User: The target is a bacterial protein with a 2Fe-2S ferredoxin-type domain, and the binder is a nanobody.

Target sequence: MAVLHVTDRDGRNHTLEGAEGWRVMEILRDHGVGVEGICGGACDCATCHVIVAPDWAGRLHPAREDELLKLDELPAIEATSRLSCQILWEEALDGLTLTLAEVN

Starting binder: ELQLVESGGGLVQAGGSLTVSCAASGRTIINYHMGWSRQAPGKERELVAGIGFLRSTKYADSVKGRFTISRDNAKNTLYLQMNSLKPEDTAMYYCAALDWRVAGNFDWERYDYWGQGTQVTVSG

Structure prediction before any mutation:
Amino acid sequence: MAVLHVTDRDGRNHTLEGAEGWRVMEILRDHGVGVEGICGGACDCATCHVIVAPDWAGRLHPAREDELLKLDELPAIEATSRLSCQILWEEALDGLTLTLAEVN
Amino acid sequence: ELQLVESGGGLVQAGGSLTVSCAASGRTIINYHMGWSRQAPGKERELVAGIGFLRSTKYADSVKGRFTISRDNAKNTLYLQMNSLKPEDTAMYYCAALDWRVAGNFDWERYDYWGQGTQVTVSG
């Protein structure tokens, strides 16, 4: 069973079962974690902003230029910031660890 | 506090190239969105190029394909490589910075830190 580790905006930890081929944003939405402020699921706003644990950041496919442009417009970005709609879940990511970023 | 000092400006012939630099001190630029703006006599200041904390880049339409913005976080320096220069590129060029935590865009009005500028004059 492949799991995603998430620290939500209240600092609470969640262990969520991933589904192969789902976007991380969809896994979060399905489990009711970080659903506030998600706009239509197109993931073109700040609500998909997550901070990936440093040990995991290099194991993801690099962010595309469009993702980087959107990220650089957001508040509170970090060096390992990603948009969760742009991360496709696969079993090789078992243990992926991330923190939901502030939306303000 | 973050201080920005531009250098590398000068007189260059039309069609030529020039690199302007912005040396930062007081704080590292690693945690800033950076940009170059310019102002010609009698005109309003305009954003020329921006480079984000995550190194995404944006350019004014008038300079796309001719100018390249870059940052060297280790040297605490921002660069603007200007190629195929035209007389209309003549302006005072200003380096600017915005804290990465502040929500914003690459609009020059959002930038909080500014240098004193370096003059670029394109003749010919």

Where does the nanobody sit?

Reply: It sits on a target helix carrying Leu68, Leu69, Leu71, Asp72 and Glu73, and on the following loop, from Leu74 to Ala79. None of these binders has been made or tested, so all structures and binding effects are predictions. Numbering is sequential along each chain and follows no antibody scheme.

User: The binder's Ser56, in CDR2, rests against the target's Leu68 and Leu69 and hydrogen-bonds to Asp72 through both side chain and backbone. Would Ser56Trp hurt how this binder sticks?

Reply: Yes, it's predicted to hurt. The mutant has no reliable placement on the target, so its contacts are unknown. Tryptophan lacks serine's hydroxyl and is probably too bulky so close to the helix.

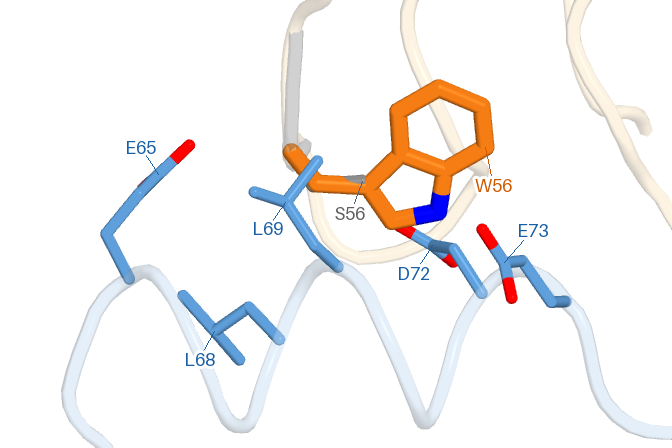
Ser56Trp is laid onto the earlier pose, with the old side chain gray, the new one orange, and target residues including Leu68, Leu69 and Asp72 blue. In every panel, a dashed line is a polar contact in that particular model; the text follows the consensus of the predictions, so the two can differ.

User: In CDR1, His33 touches the target's Asp72 and hydrogen-bonds to its backbone. Imagine a version differing only by His33Val. How would its affinity compare?

Reply: Its predicted affinity is lower than the starting design's, and its position on the target is uncertain. Valine's short side chain cannot form hydrogen bonds and may not reach Asp72 at all.

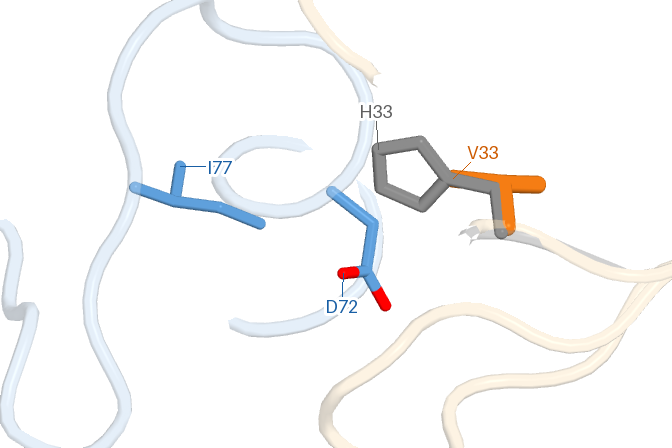
His33Val is overlaid on the earlier pose beside the target's Asp72 and Ile77.

User: Gly104, in the binder's CDR3, just grazes the target's Glu73. Suppose Gly104Met were introduced. What would happen to binding?

Reply: It is expected to weaken, and no dependable bound arrangement emerges. Having no side chain, glycine may let CDR3 bend or approach the target in a way methionine cannot.

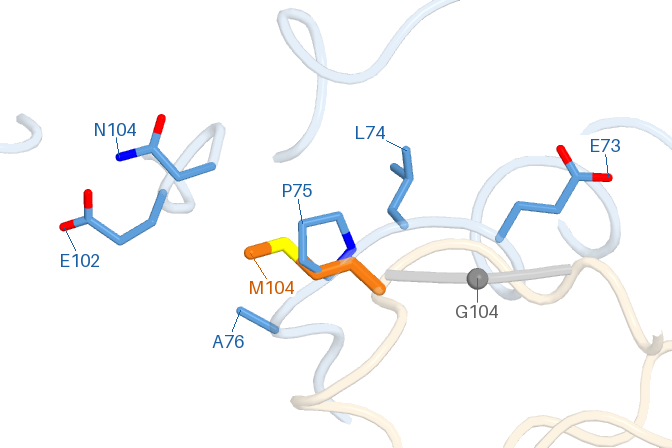
The binder's Gly104Met is superimposed on the earlier pose near the target's Glu73, Leu74, Pro75 and Ala76.

User: Leu54, in CDR2, nestles among the target's Leu68, Leu71, Asp72, Ile77 and Ala79, with a backbone hydrogen bond to Asp72. Would you keep the Leu54Tyr mutant or drop it?

Reply: Drop it; predicted binding suffers. Where the tyrosine would settle is unclear, but its long ring and polar tip plausibly fit poorly in this largely hydrophobic patch between helix and loop.

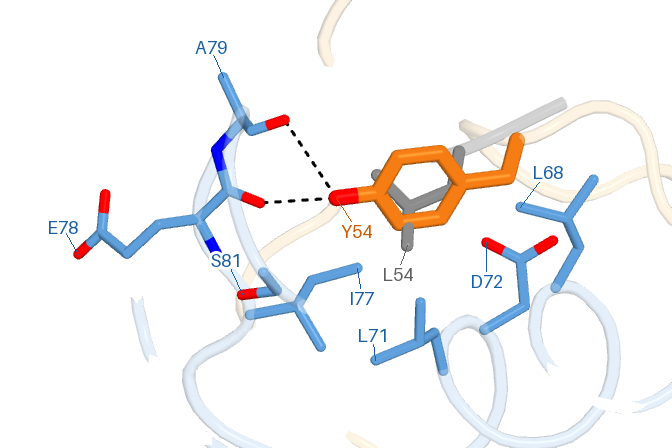
Leu54Tyr is shown among target residues including Leu68, Leu71, Asp72, Ile77 and Ala79.

User: Its binder neighbor Phe53 lies against the target's Ile77, Glu78 and Ala79, and its backbone hydrogen-bonds to Asp72. Is Phe53Val bad news for binding?

Reply: Yes, the prediction is bad news. The mutant cannot be placed with confidence. Valine is hydrophobic too, but it probably cannot cover the target loop as a broad, flat ring does.

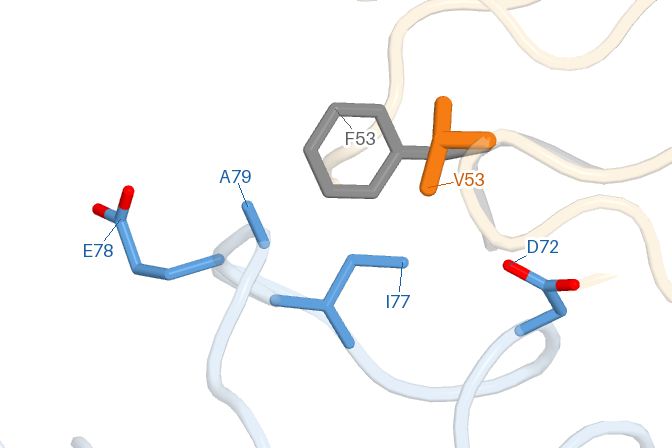
Phe53Val is laid onto the earlier pose by the target's Asp72, Ile77, Glu78 and Ala79.

User: Would Phe53Ile, replacing that same ring against the target loop, hurt binding?

Reply: Yes, it's predicted to hurt, again with no trustworthy bound structure. Isoleucine is larger than valine, yet both fall short, which suggests that this position needs phenylalanine's reach or shape as well as its hydrophobicity.

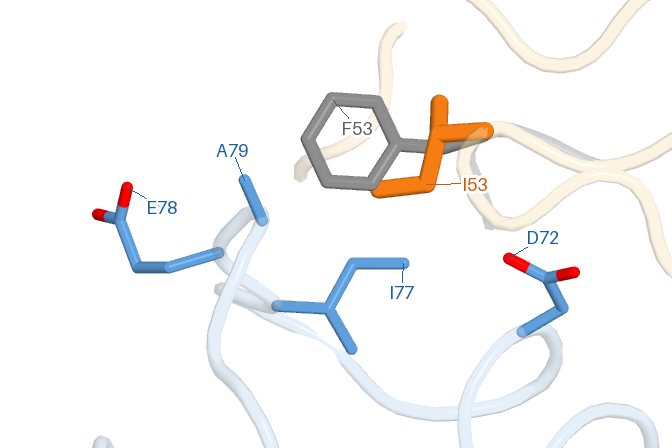
Phe53Ile is overlaid on the earlier pose with the target's Asp72, Ile77, Glu78 and Ala79.

User: Imagine the only change is Ser56Gly, removing the hydroxyl that bonds to the target's Asp72. How would affinity compare?

Reply: Computed affinity is lower, and the contacts are unresolved. Glycine cannot crowd the helix, so bulk alone doesn't explain this position. Both glycine and tryptophan lack the hydroxyl, which points to its hydrogen bond as a likely shared loss.

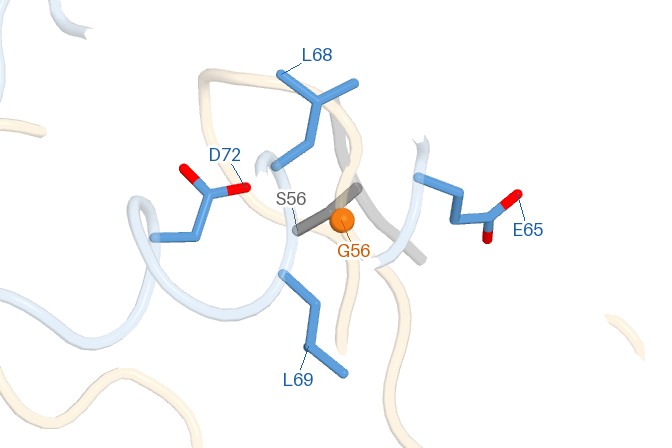
Ser56Gly is shown with the target's Glu65, Leu68, Leu69 and Asp72.

User: Suppose Leu54Val were introduced, where the binder's leucine spans the target's helix and loop. What would happen?

Reply: Binding is predicted to weaken, with no well-defined pose. Valine may be too short to touch both Leu68 and Ile77 on the target. Since the larger tyrosine also loses, the patch seems to suit leucine's size and shape.

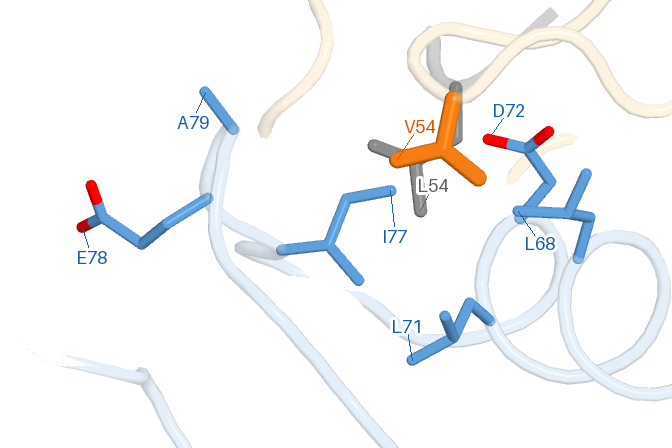
Leu54Val appears with target residues including Leu68, Leu71, Ile77 and Ala79.

User: Ala103, in CDR3, leans on the target's Pro75. Would you keep Ala103Thr or drop it?

Reply: Drop it; modelled binding suffers. The mutant's placement is doubtful, but a branched, partly polar side chain may sit less comfortably against the proline ring than a methyl group does. The starting binder remains the best design so far.

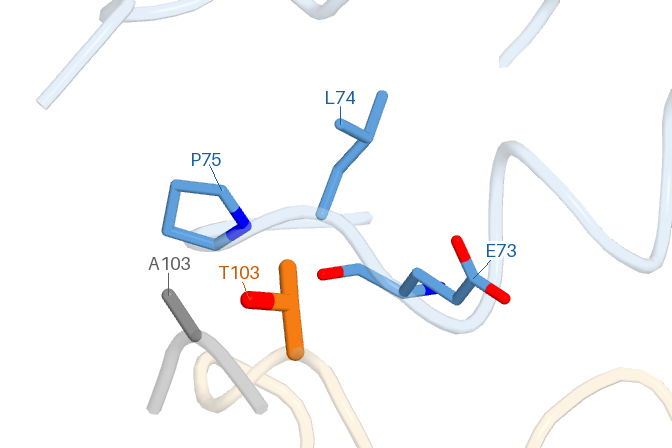
Ala103Thr is superimposed on the earlier pose beside the target's Glu73, Leu74 and Pro75.

User: Arg101, in CDR3, shares a backbone-to-backbone hydrogen bond with the target's Ala76. Is Arg101Lys bad news for binding?

Reply: No, it's predicted to be good news, and this mutant becomes the best design so far. Lysine keeps the backbone bond and the positive charge, while the binder's Trp100 gains a contact with Ala76. The slimmer side chain may help CDR3 settle against the target loop.

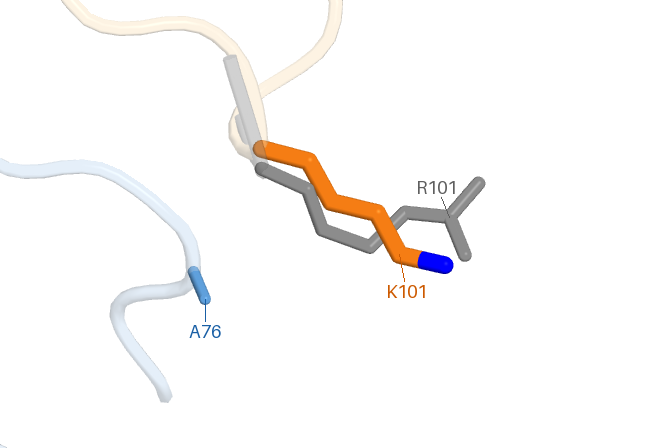
Arg101Lys is shown next to the target's Ala76.

User: With Lys101 carried forward, consider Asn105 in CDR3, which only brushes the target's Asp72. Would Asn105Ala hurt binding?

Reply: No, it's actually predicted to help a great deal. Ala105 rests against Asp72, and the binder's Phe106 now does too, although Trp100 loses its contact with the target's Ala76. Trimming the polar amide probably lets this stretch draw closer to the helix. The best design so far now carries Lys101 and Ala105.

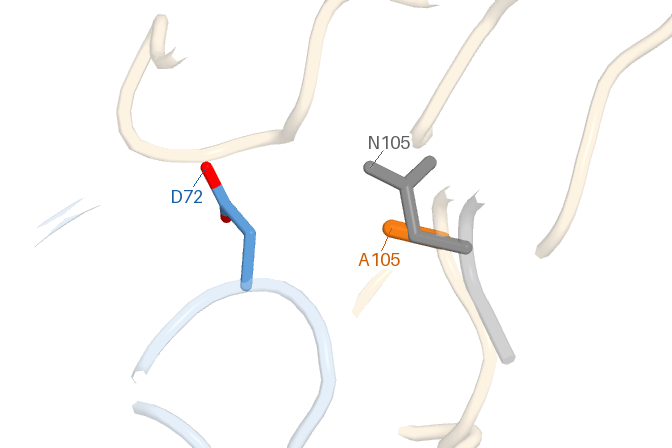
Asn105Ala is shown beside the target's Asp72.

User: Phe106, in CDR3, now covers the target's Leu69, Asp72 and Glu73. Imagine a version differing from the best design so far only by Phe106Leu. How would its affinity compare?

Reply: Its predicted affinity is far lower, so phenylalanine stays. Leucine keeps the contact with Glu73 but loses Leu69 and Asp72. A broad ring apparently spans this face of the helix better than a smaller, branched side chain.

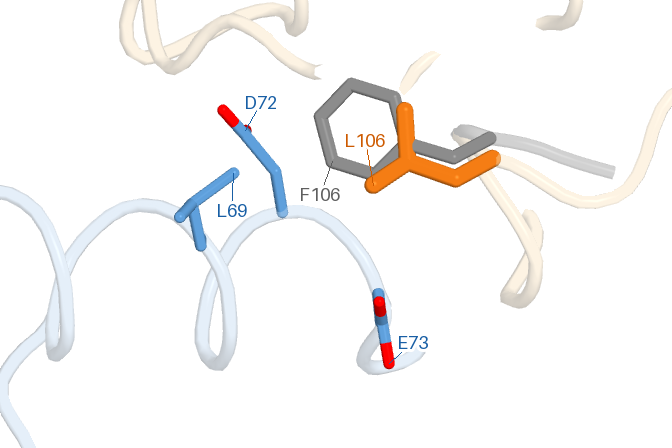
Phe106Leu appears with the target's Leu69, Asp72 and Glu73.

User: Trp100, in CDR3, presses against the target's Ile77 and hydrogen-bonds to its backbone. Suppose Trp100Tyr were introduced. What would happen to binding?

Reply: It is expected to improve, so Tyr100 joins Lys101 and Ala105 in the best design so far. Tyrosine still lies against Ile77 but lacks the hydrogen bond. The contacts don't explain the gain, though a smaller ring might be easier to accommodate.

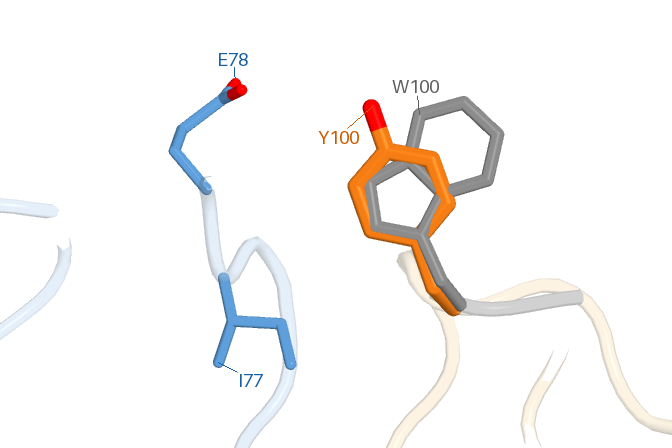
Trp100Tyr is shown near the target's Ile77 and Glu78.

User: In that design, Phe106 still lies across the target's Leu69, Asp72 and Glu73. Would you keep Phe106His or drop it?

Reply: Drop it; computed binding suffers. Histidine makes only glancing contact with Leu69. It is aromatic but smaller and more polar, whereas leucine is hydrophobic but has no ring. Together they suggest that a large, nonpolar ring matters here.

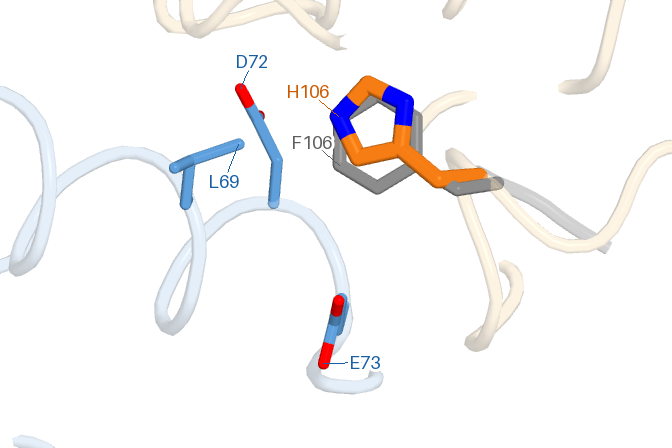
Phe106His is shown with the target's Leu69, Asp72 and Glu73.

User: Asp107, in CDR3, has no consistent contact with the target. Is Asp107Arg bad news for binding?

Reply: No, the prediction is neither good nor bad, and Asp107 stays. Arginine finds no stable partner either. A positive charge might seem suited to an acidic site, but this position is probably too distant to benefit.

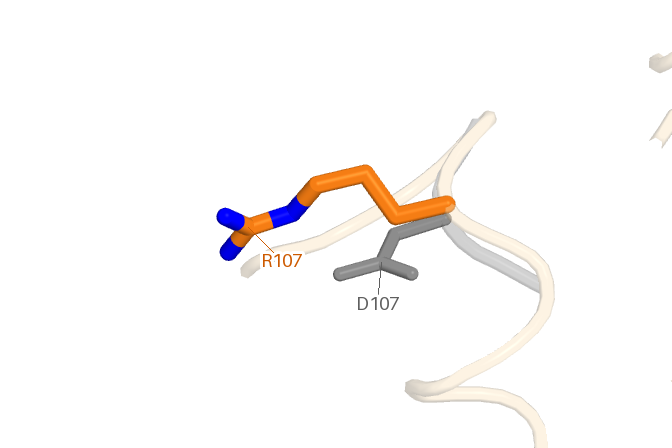
Asp107Arg is shown with no target residue close enough to draw.

User: Trp108, in CDR3, also makes no lasting contact with the target. Would Trp108Leu hurt binding?

Reply: No, it's predicted to have no real effect, and Trp108 is retained. Leucine likewise stays clear of the target, which probably explains why losing this ring matters so little.

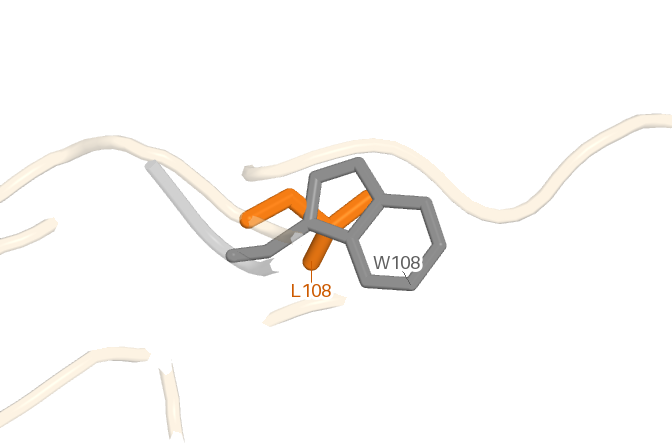
Trp108Leu appears without any target residue near enough to include.

User: Which design is best overall?

Reply: The one combining Trp100Tyr, Arg101Lys and Asn105Ala. It is predicted to bind far better than the start, with a confidently modelled interface.

Final sequence: ELQLVESGGGLVQAGGSLTVSCAASGRTIINYHMGWSRQAPGKERELVAGIGFLRSTKYADSVKGRFTISRDNAKNTLYLQMNSLKPEDTAMYYCAALDYKVAGAFDWERYDYWGQGTQVTVSG

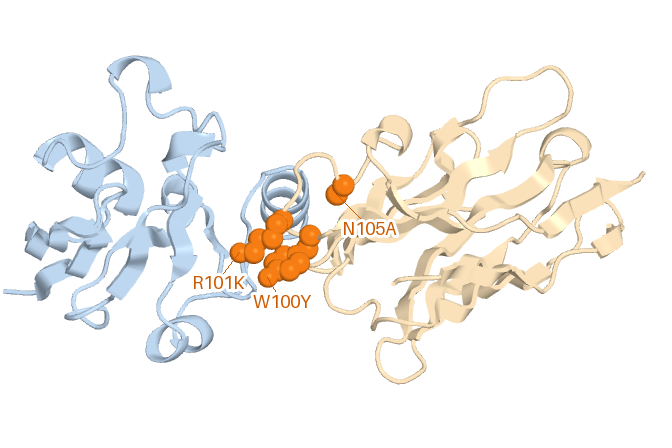
The whole final complex shows the target in pale blue and the binder in pale orange, with side chains that differ from the start as orange spheres.

User: What does this target want from a binder?

Reply: The predictions favor a binder that surrounds the target's Asp72 and covers the hydrophobic surface beside it. In CDR2, the backbones of Phe53, Leu54 and Ser56 all hydrogen-bond to that aspartate. The favored side chains are a flat ring at 53 against the target loop, leucine at 54 between helix and loop, and a small hydroxyl-bearing one at 56. In CDR1, His33 is preferred to valine, although in the final model it touches Asp72 without its earlier hydrogen bond.

In CDR3, the predictions favor small residues at 103 to 105. Ala103 meets the target's Pro75, Gly104 now shares a backbone hydrogen bond with its Glu73, and Ala105 touches its Asp72. The binder's Phe106 supplies a broad, nonpolar ring across the helix. Tyrosine is favored at 100, against the target's Ile77, and lysine at 101, which in the final model contacts the target's Ala76 and forms a salt bridge with Glu78.

They argue against adding bulk at binder positions 103 to 105, removing the Ser56 hydroxyl, resizing Leu54, or replacing Phe53 or Phe106 with something smaller. The changes at 107 and 108, away from the target, offer no predicted gain.